A binder for this site has to solve a problem of exchange: every group it covers gives up contact with water and needs something suitable in return, whether that is a nonpolar neighbour, a hydrogen bond or an opposite charge. The target is the proteolytic subunit of the ATP-dependent Clp protease from Pseudomonas, and the design is a 63-residue minibinder. All structures and binding effects here are computed, not measured.

Target sequence: MDFEIAREISPETVGPIIAALNESDDNGEIRVVLRHNNGGQVPSAFALILAIINTKAKVEILMDRHIMSAAAFIWVWFAIRKQDNVLALHPSEPAVVMYHRPRHTNLESGEHYLFRDDLEEGHPLRDHLAVGERVFDTLFEELIQALGYSDEMEYLTHDGAQYRHNLSHMRAAYYQNRDCVLTF

Starting binder: MIFDMSELDEGDKALVRRLFPMIGVDYDPDDDSDEVEVSEPAGKFLASIFFGENPFPKNRMDQ

Modelled complex:
């Protein structure tokens, strides 16, 4: 059974996949394609991760060209935290993962992403973001270790741009709330 | 605050326990209790995932 998420990770987009995962027995085969996915809602990403952890089905999670944010989080979770019935796959051509900390979106304006560092001490959103940030930071450091990055200077080309791709620059980008670009 | 997972199925409880070290909850892995003391922000984070609660109705945690 094949599913595609080509738009926002949300209750609407993950719900049908979660239902299929929950109904599957150990003969079930489910494929989830993250197609040009820019991410979405953190609770929905976790709901899908939970359903994949708990399923009896065999699951393939494929990324197509690039995945960002919550989509990257889902794929990276299963790429790092191995589970016998689950494979995180990428295409044979170079693929891009953009990974960053969570932020809050204002639902009334639809704009203004606020990271934890953008909020004053004592702000209720700041402490809530700190929890999500810790989860993403933990997985980021596991990913960096698993990929074996070092401080030796390398150049990475992406979309015609060249930039350094070493451990110090990766961490600087991530912890300064910038997009951290990984190629596979 | 007390996070009560007594109504979650066993798979959901297992995920909650895996999340505890990632969200800064100090727990005894040999303790089978379904009630765990957590910080208020950690409890709200878990409730948003497992109970669909949005503690900040004008905002949403996104990626």
């Amino acid at each position: 059974m094949d599913f595609e998420i080509a738009r926002e990770i949300s209750p609407e987009t993950v719900g049908p996949i979660i239902a299929a995962l929950n109904e599957s027995d150990d003969n079930g085969e489910i494929r989830v394609v993250l197609r040009h996915n820019n991410g979405g809602q953190v609770p929905s990403a976790f709901a899908l991760i939970l359903a994949i952890i708990n399923t009896k089905a065999k699951v393939e999670i494929l990324m197509d060209r690039h995945i960002m944010s919550a989509a990257a989080f889902i794929w990276v979770w299963f790429a790092i935290r191995k589970q016998d019935n689950v494979l995180a796959l990428h295409p044979s051509e170079p693929a891009v993962v953009m990974y960053h900390r969570p932020r809050h979106t204002n639902l009334e304006s639809g704009e203004h992403y606020l990271f934890r560092d953008d909020l004053e001490e004592g702000h209720p959103l700041r402490d809530h973001l700190a929890v999500g940030e810790r989860v993403f930071d933990t997985l980021f450091e596991e990913l960096i270790q698993a990929l074996g990055y070092s401080d030796e200077m390398e150049y990475l080309t992406h979309d015609g741009a060249q930039y350094r791709h070493n451990l110090s620059h990766m961490r600087a980008a991530y912890y300064q709330n910038r997009d951290c670009v990984l190629t596979f | 605050m007390i996070f009560d997972m007594s109504e979650l199925d066993e798979g959901d409880k297992a995920l909650v326990r895996r999340l505890f070290p990632m969200i800064g909850v100090d727990y005894d892995p040999d303790d089978d209790s379904d009630e765990v003391e957590v910080s208020e922000p950690a409890g709200k984070f878990l409730a948003s995932i497992f109970f669909g609660e949005n503690p900040f109705p004008k905002n949403r945690m996104d990626q």

Each variant is made from the best design so far, which I call the reference. At first that is the starting binder, which has no reliable placement on the target.

The first swap is I23→L, in the binder's first helix, where I23 has no assignable contacts. In predicted binding, the advantage goes to the reference. The variant cannot be placed reliably either, so contacts do not explain why moving a methyl branch matters.

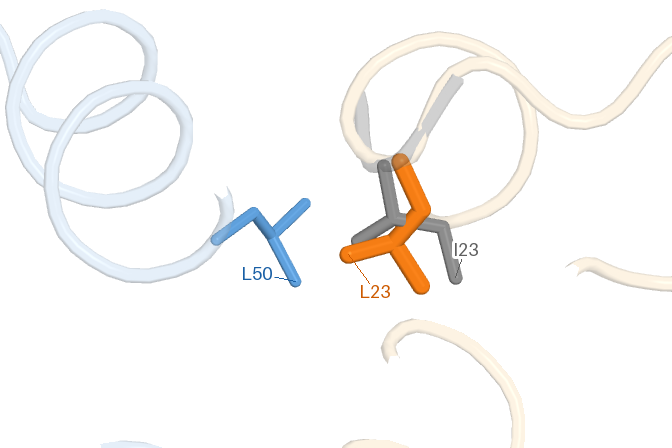
I23→L near target L50, with the old binder overlaid on the new pose, the old side chain gray, the new one orange and target residues blue. Throughout, dashed lines are the polar contacts of just the one model drawn; some don't hold up in repeat predictions, and the text doesn't count them.

R18→A removes a long, positive side chain from the same helix, again with no known partner. Once it is in the sequence, affinity is expected to be about unchanged. The placement remains uncertain, so this says little about what the arginine could do in a settled interface. R18 stays.

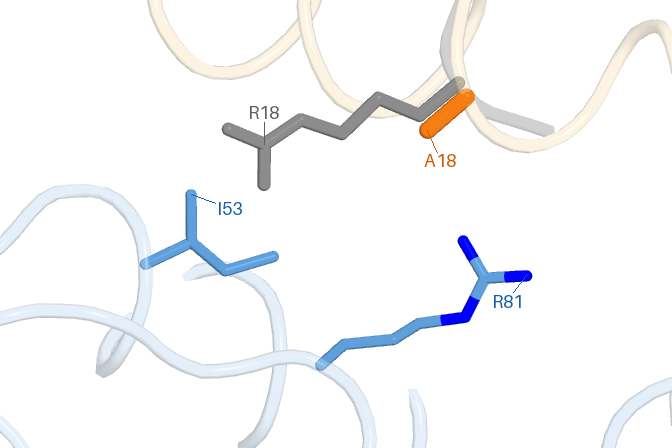
R18→A with target I53 and R81.

K58→Y/M61→Y puts two aromatic rings near the binder's C-terminus, replacing residues whose contacts are also undefined. Against the reference, this variant roughly ties on predicted affinity. No dependable pose emerges, and neither swap is kept.

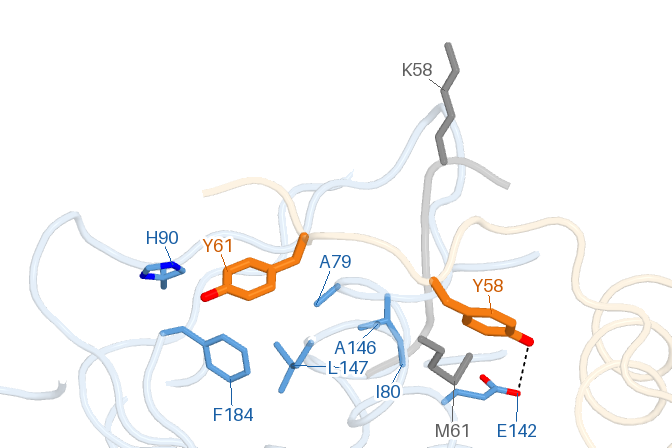
K58→Y/M61→Y, with the old binder overlaid on the new pose, near target I80, H90, E142 and F184.

M22→G/N59→V changes the first helix and the C-terminal strand, with no partners established for either old residue. The computed consequence is weakened binding. The pose is still unresolved. Glycine may destabilize the helix, but its effect cannot be separated from that of the valine.

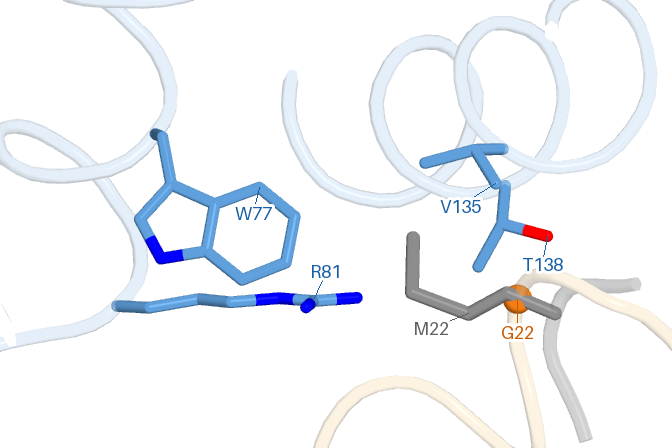
M22→G with target W77, R81, V135 and T138.

A14→R/N59→Y also pairs a first-helix swap with a strand swap, at residues without defined contacts. The variant is predicted to gain affinity for the target, and it becomes the reference. There is now a credible pose, in which binder Y59 rests against target H104, N106 and L125, while R14 finds no lasting partner. The broad tyrosine ring plausibly helps seat the strand, although R14 could contribute indirectly and neither swap is tested alone.

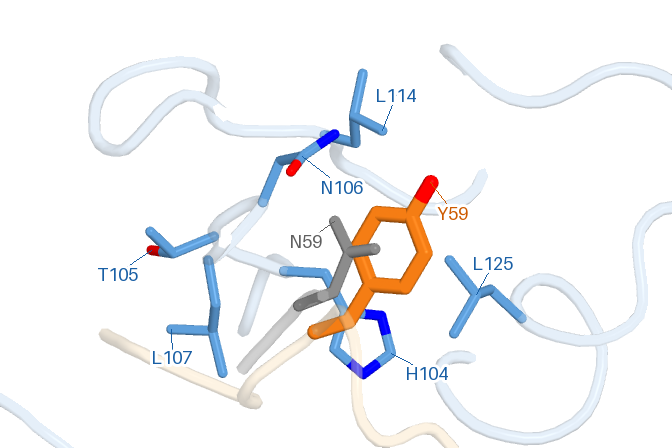
N59→Y among target H104, T105, N106, L107 and L125.

G24→P alters the loop just after the first helix, where the glycine grazes target R134. It leaves the modelled hold on the target looser than that of the reference, and the pose becomes uncertain. Proline allows far fewer backbone angles than glycine, so it may not suit this turn out of the helix.

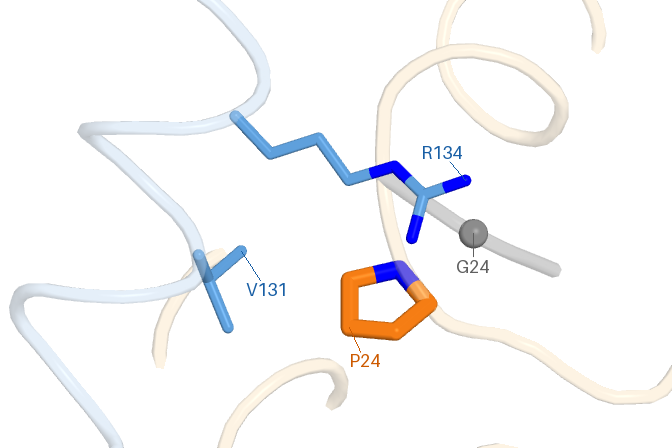
G24→P with target V131 and R134.

P21→E replaces a first-helix proline that only brushes target R134. Compared with the reference, the predicted advantage lies with the variant, so E21 is carried forward. The glutamate has no persistent target contact, which gives no grounds for invoking a salt bridge to R134. However, binder I23 now meets target V135. A reasonable inference is that removing proline restores a backbone NH and lets the helix present its nonpolar face better.

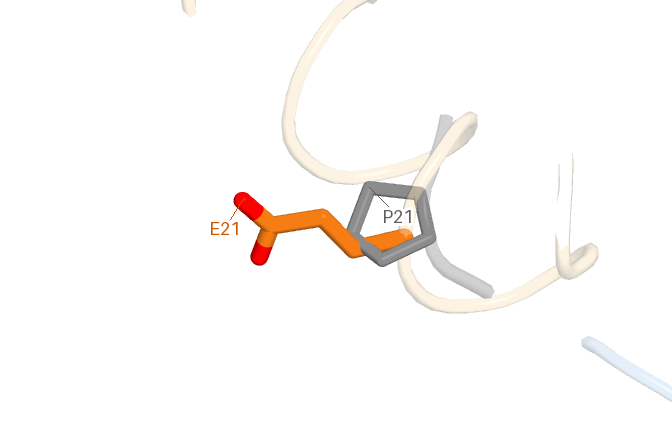
P21→E, with no target residue near enough to be drawn.

F56→I/K58→Y changes the loop leading into the binder's C-terminal strand. F56 lies against target P124, L125 and H128, while K58 forms a salt bridge with E108 and a backbone hydrogen bond with L107. With both swaps in place, affinity is expected to be much lower. The binder can no longer be placed with confidence. Losing the ring, the charge pair or both could be responsible. K58→Y was part of an earlier tie, but that reference had no defined interface to lose.

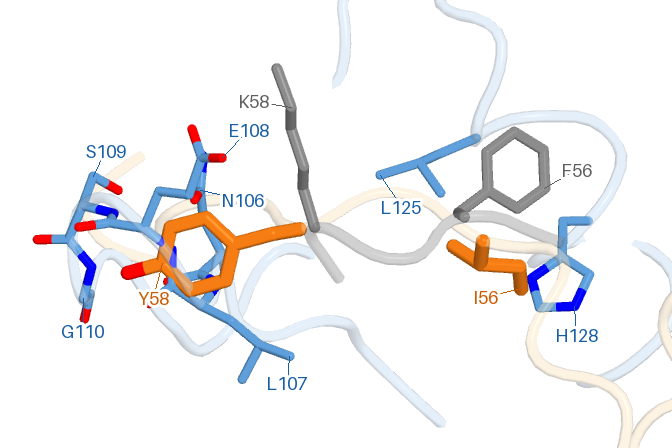
F56→I/K58→Y overlaid on the earlier pose, with target L107, E108, L125 and H128.

P55→D sits in the same loop, where the proline makes glancing contact with target H128. Against the reference, the variant loses on predicted affinity. The binder adopts a different pose, and D55 has no consistent partner. Proline's value here may lie in shaping the loop beside F56, which would explain why removing it has a different effect than at position 21.

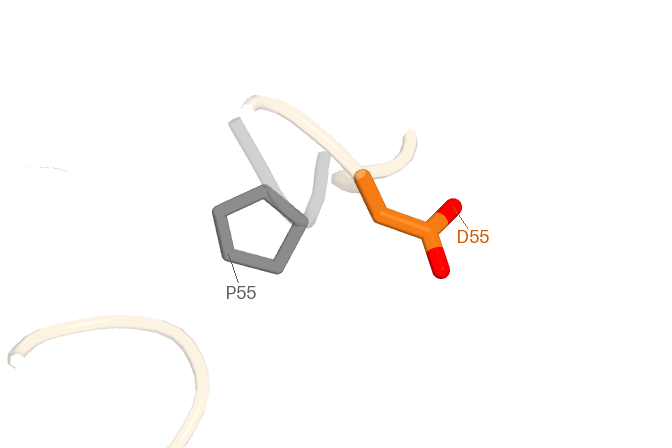
P55→D, with the old binder overlaid on the new pose and no target residue close enough to show.

R60→L replaces a strand arginine that pairs with target E8, leans on Q41 and L107, and bonds backbone to backbone with T105. The modelled consequence is greatly weakened binding, with no trustworthy pose. Leucine could in principle keep the backbone bond and some packing, so the missing positive charge is the main suspect.

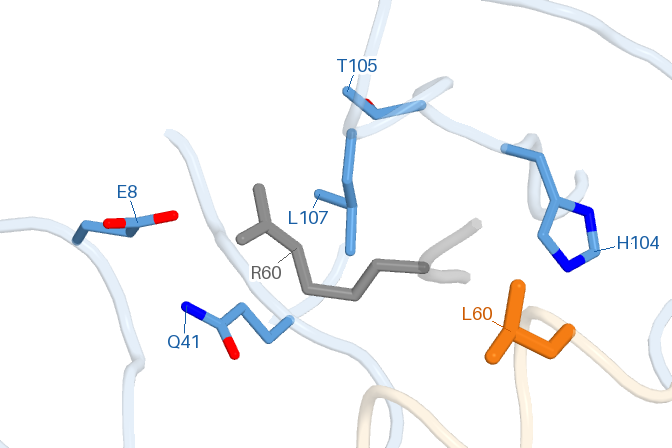
R60→L overlaid on the earlier pose, with target E8, Q41, T105 and L107.

L19→W/M22→A enlarges one first-helix side chain and shrinks another. Binder L19 touches target F46 and V135, while M22 contacts W77, V135 and T138 and hydrogen bonds to T138 through its backbone. The variant is predicted to lose a great deal of affinity, and its placement is unresolved. Tryptophan may crowd this nonpolar patch while alanine leaves a gap, though either swap might account for the loss.

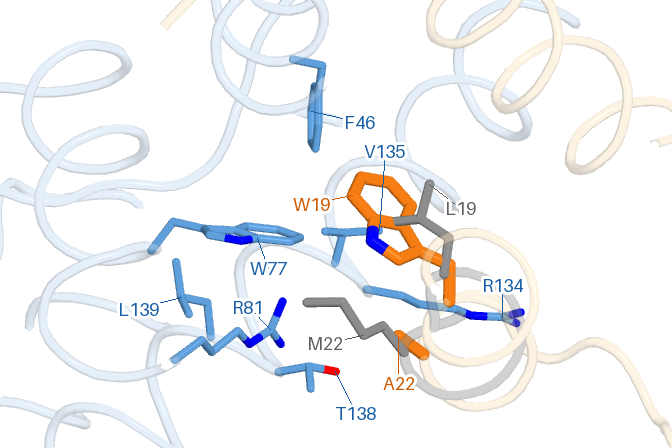
L19→W/M22→A with target F46, W77, V135, T138 and L139.

R60→V/M61→H changes two neighbours in the binder's strand. R60 forms the salt bridge with target E8, while M61 lies among target V42, P102, H104, H128 and L129 and shares a backbone hydrogen bond with V42. The pair leaves the computed hold much looser, and no reliable pose remains. Valine cannot pair with E8, and a rigid, polar histidine may fit poorly where a flexible methionine sat. The two effects cannot be told apart here.

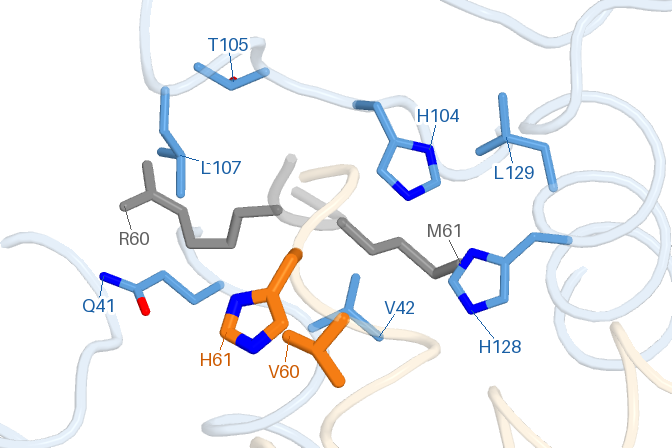
R60→V/M61→H overlaid on the earlier pose, with target Q41, V42, H104, H128 and L129.

D12→Q changes a residue early in the first helix that touches target L50 and hydrogen bonds to N54. In predicted binding, the variant has a large advantage, and it becomes the reference. Q12 keeps the L50 contact but lacks the hydrogen bond. Elsewhere, binder M22 gains target L139, and binder F50 loses contact with target L50. A neutral amide is probably cheaper than a carboxylate to tuck against leucine, and the helix may settle differently, but these modest contact changes do not fully explain so large a gain.

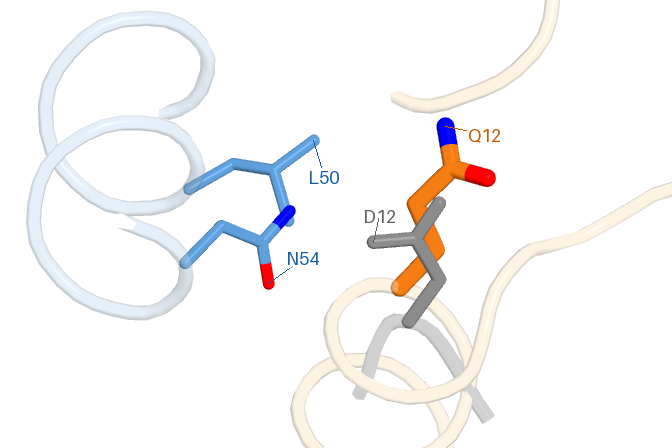
D12→Q with target L50 and N54.

I23→E puts an acid where the binder's isoleucine now sits against target V131 and V135. Once it is in the sequence, affinity is expected to be far lower. The variant has no reliable pose, probably because two valines offer nothing to replace the water around a carboxylate. Since leucine also fell short here, albeit before there was a defined pose, shape may matter as well as nonpolar character.

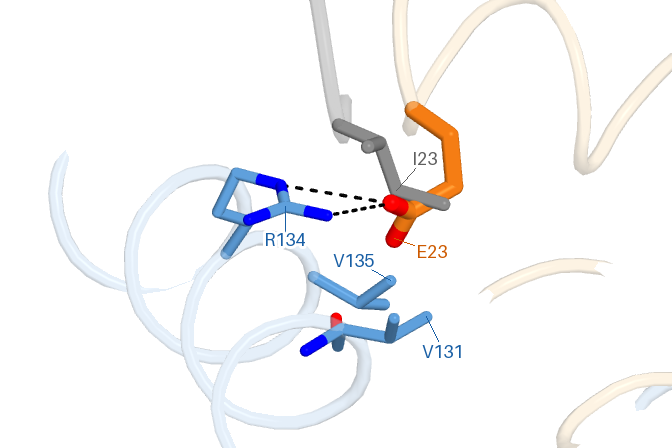
I23→E with target V131, R134 and V135.

Q63→D changes the binder's last residue, which touches target S69 and H100 and bonds backbone to backbone with G40. Against the reference, the variant about ties on predicted affinity, so Q63 stays. D63 keeps that backbone bond, sits against target G39, G40, S69 and A70, and adds hydrogen bonds to the backbones of G40 and A70, plus one from its own backbone to R103. The new bonds may only repay the cost of taking a charge out of water.

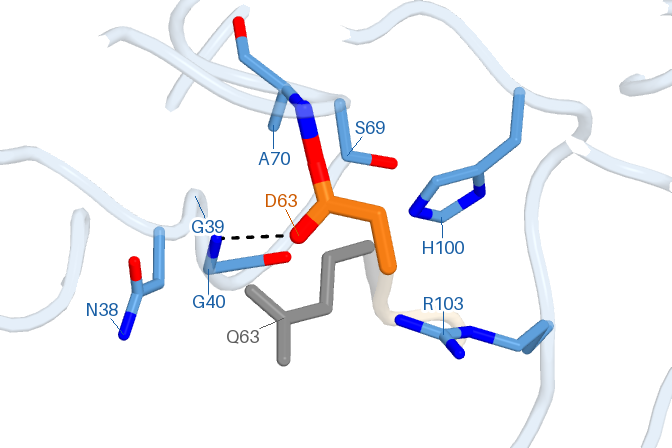
Q63→D with target G39, G40, S69, A70, H100 and R103.

R60→L/M61→L replaces both the arginine that pairs with target E8 and the methionine that nestles by target V42, H128 and L129. The modelled consequence is greatly weakened binding, and the placement is again uncertain. R60→L alone was already very costly in an earlier reference, so this does not show whether position 61 could accept leucine.

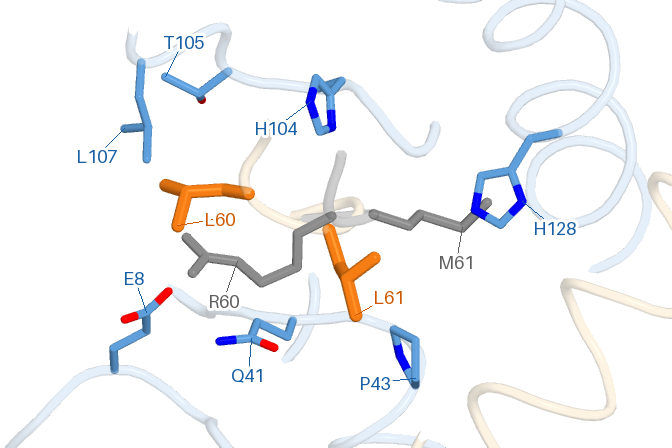
R60→L/M61→L with target E8, Q41, H104, L107 and H128.

R60→K exchanges one basic side chain for another at the position that meets target E8, Q41, T105 and L107. The variant is predicted to keep roughly the affinity of the reference, and R60 is retained. Lysine preserves the salt bridge to E8 and the backbone bond to T105, and lies against Q41, T105 and L107. Set beside the leucine and valine variants, this suggests that the position needs a positive charge on a long side chain rather than arginine specifically.

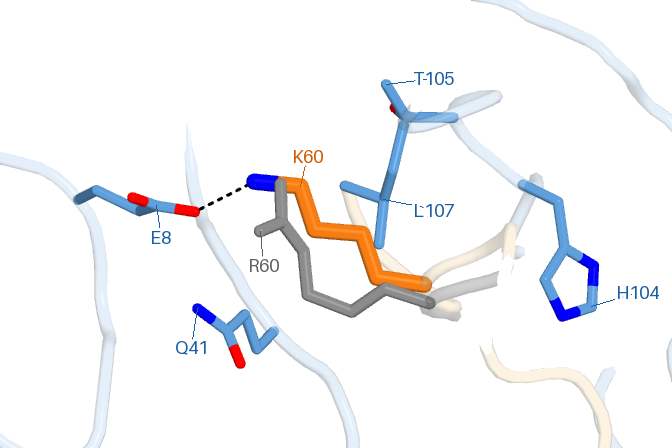
R60→K with target E8, Q41, H104, T105 and L107.

The best design overall carries D12→Q/A14→R/P21→E/N59→Y. It is predicted to bind far better than the starting binder, and its interface is modelled with confidence.

Final binder: MIFDMSELDEGQKRLVRRLFEMIGVDYDPDDDSDEVEVSEPAGKFLASIFFGENPFPKYRMDQ

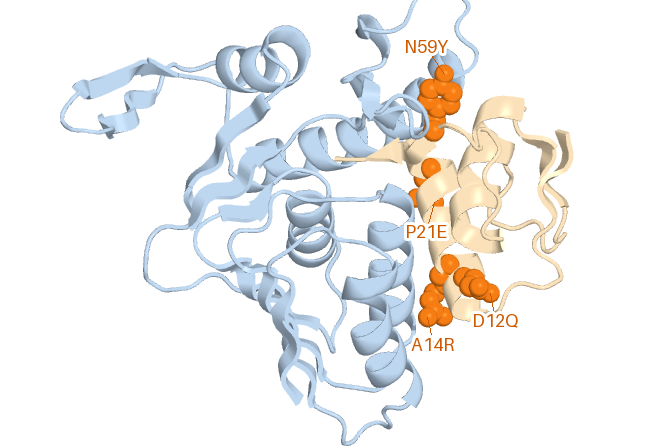
The whole final complex, with the target pale blue, the binder pale orange and the side chains that differ from the start as orange spheres.

The predictions favor a binder that holds this target in two regions. One is the largely nonpolar face of the target's helices, including F46, L50, W77, V131 and V135. Binder L15, L19, M22 and I23 cover it, helped by F45 and I49 from the second helix. Medium-sized nonpolar side chains appear to suit positions 19, 22 and 23, neutral glutamine is preferred to aspartate at 12, and glutamate is preferred to proline at 21.

The other region is the target strand from R103 to N106 and its surroundings, where the binder's C-terminal segment makes backbone hydrogen bonds. Here the favored design has aromatic rings at 56 and 59 beside target L125, lysine at 58 for target E108, arginine or lysine at 60 for target E8, and methionine at 61. Of these, position 60 has the clearest evidence, since the others change only in paired swaps. Position 63 accepts glutamine or aspartate.

The predictions argue against an acid at 23, proline at 21 or 24, aspartate in place of P55, and loss of the positive charge at 60. They also disfavor enlarging 19 while shrinking 22, and giving up the ring at 56 together with the charge at 58.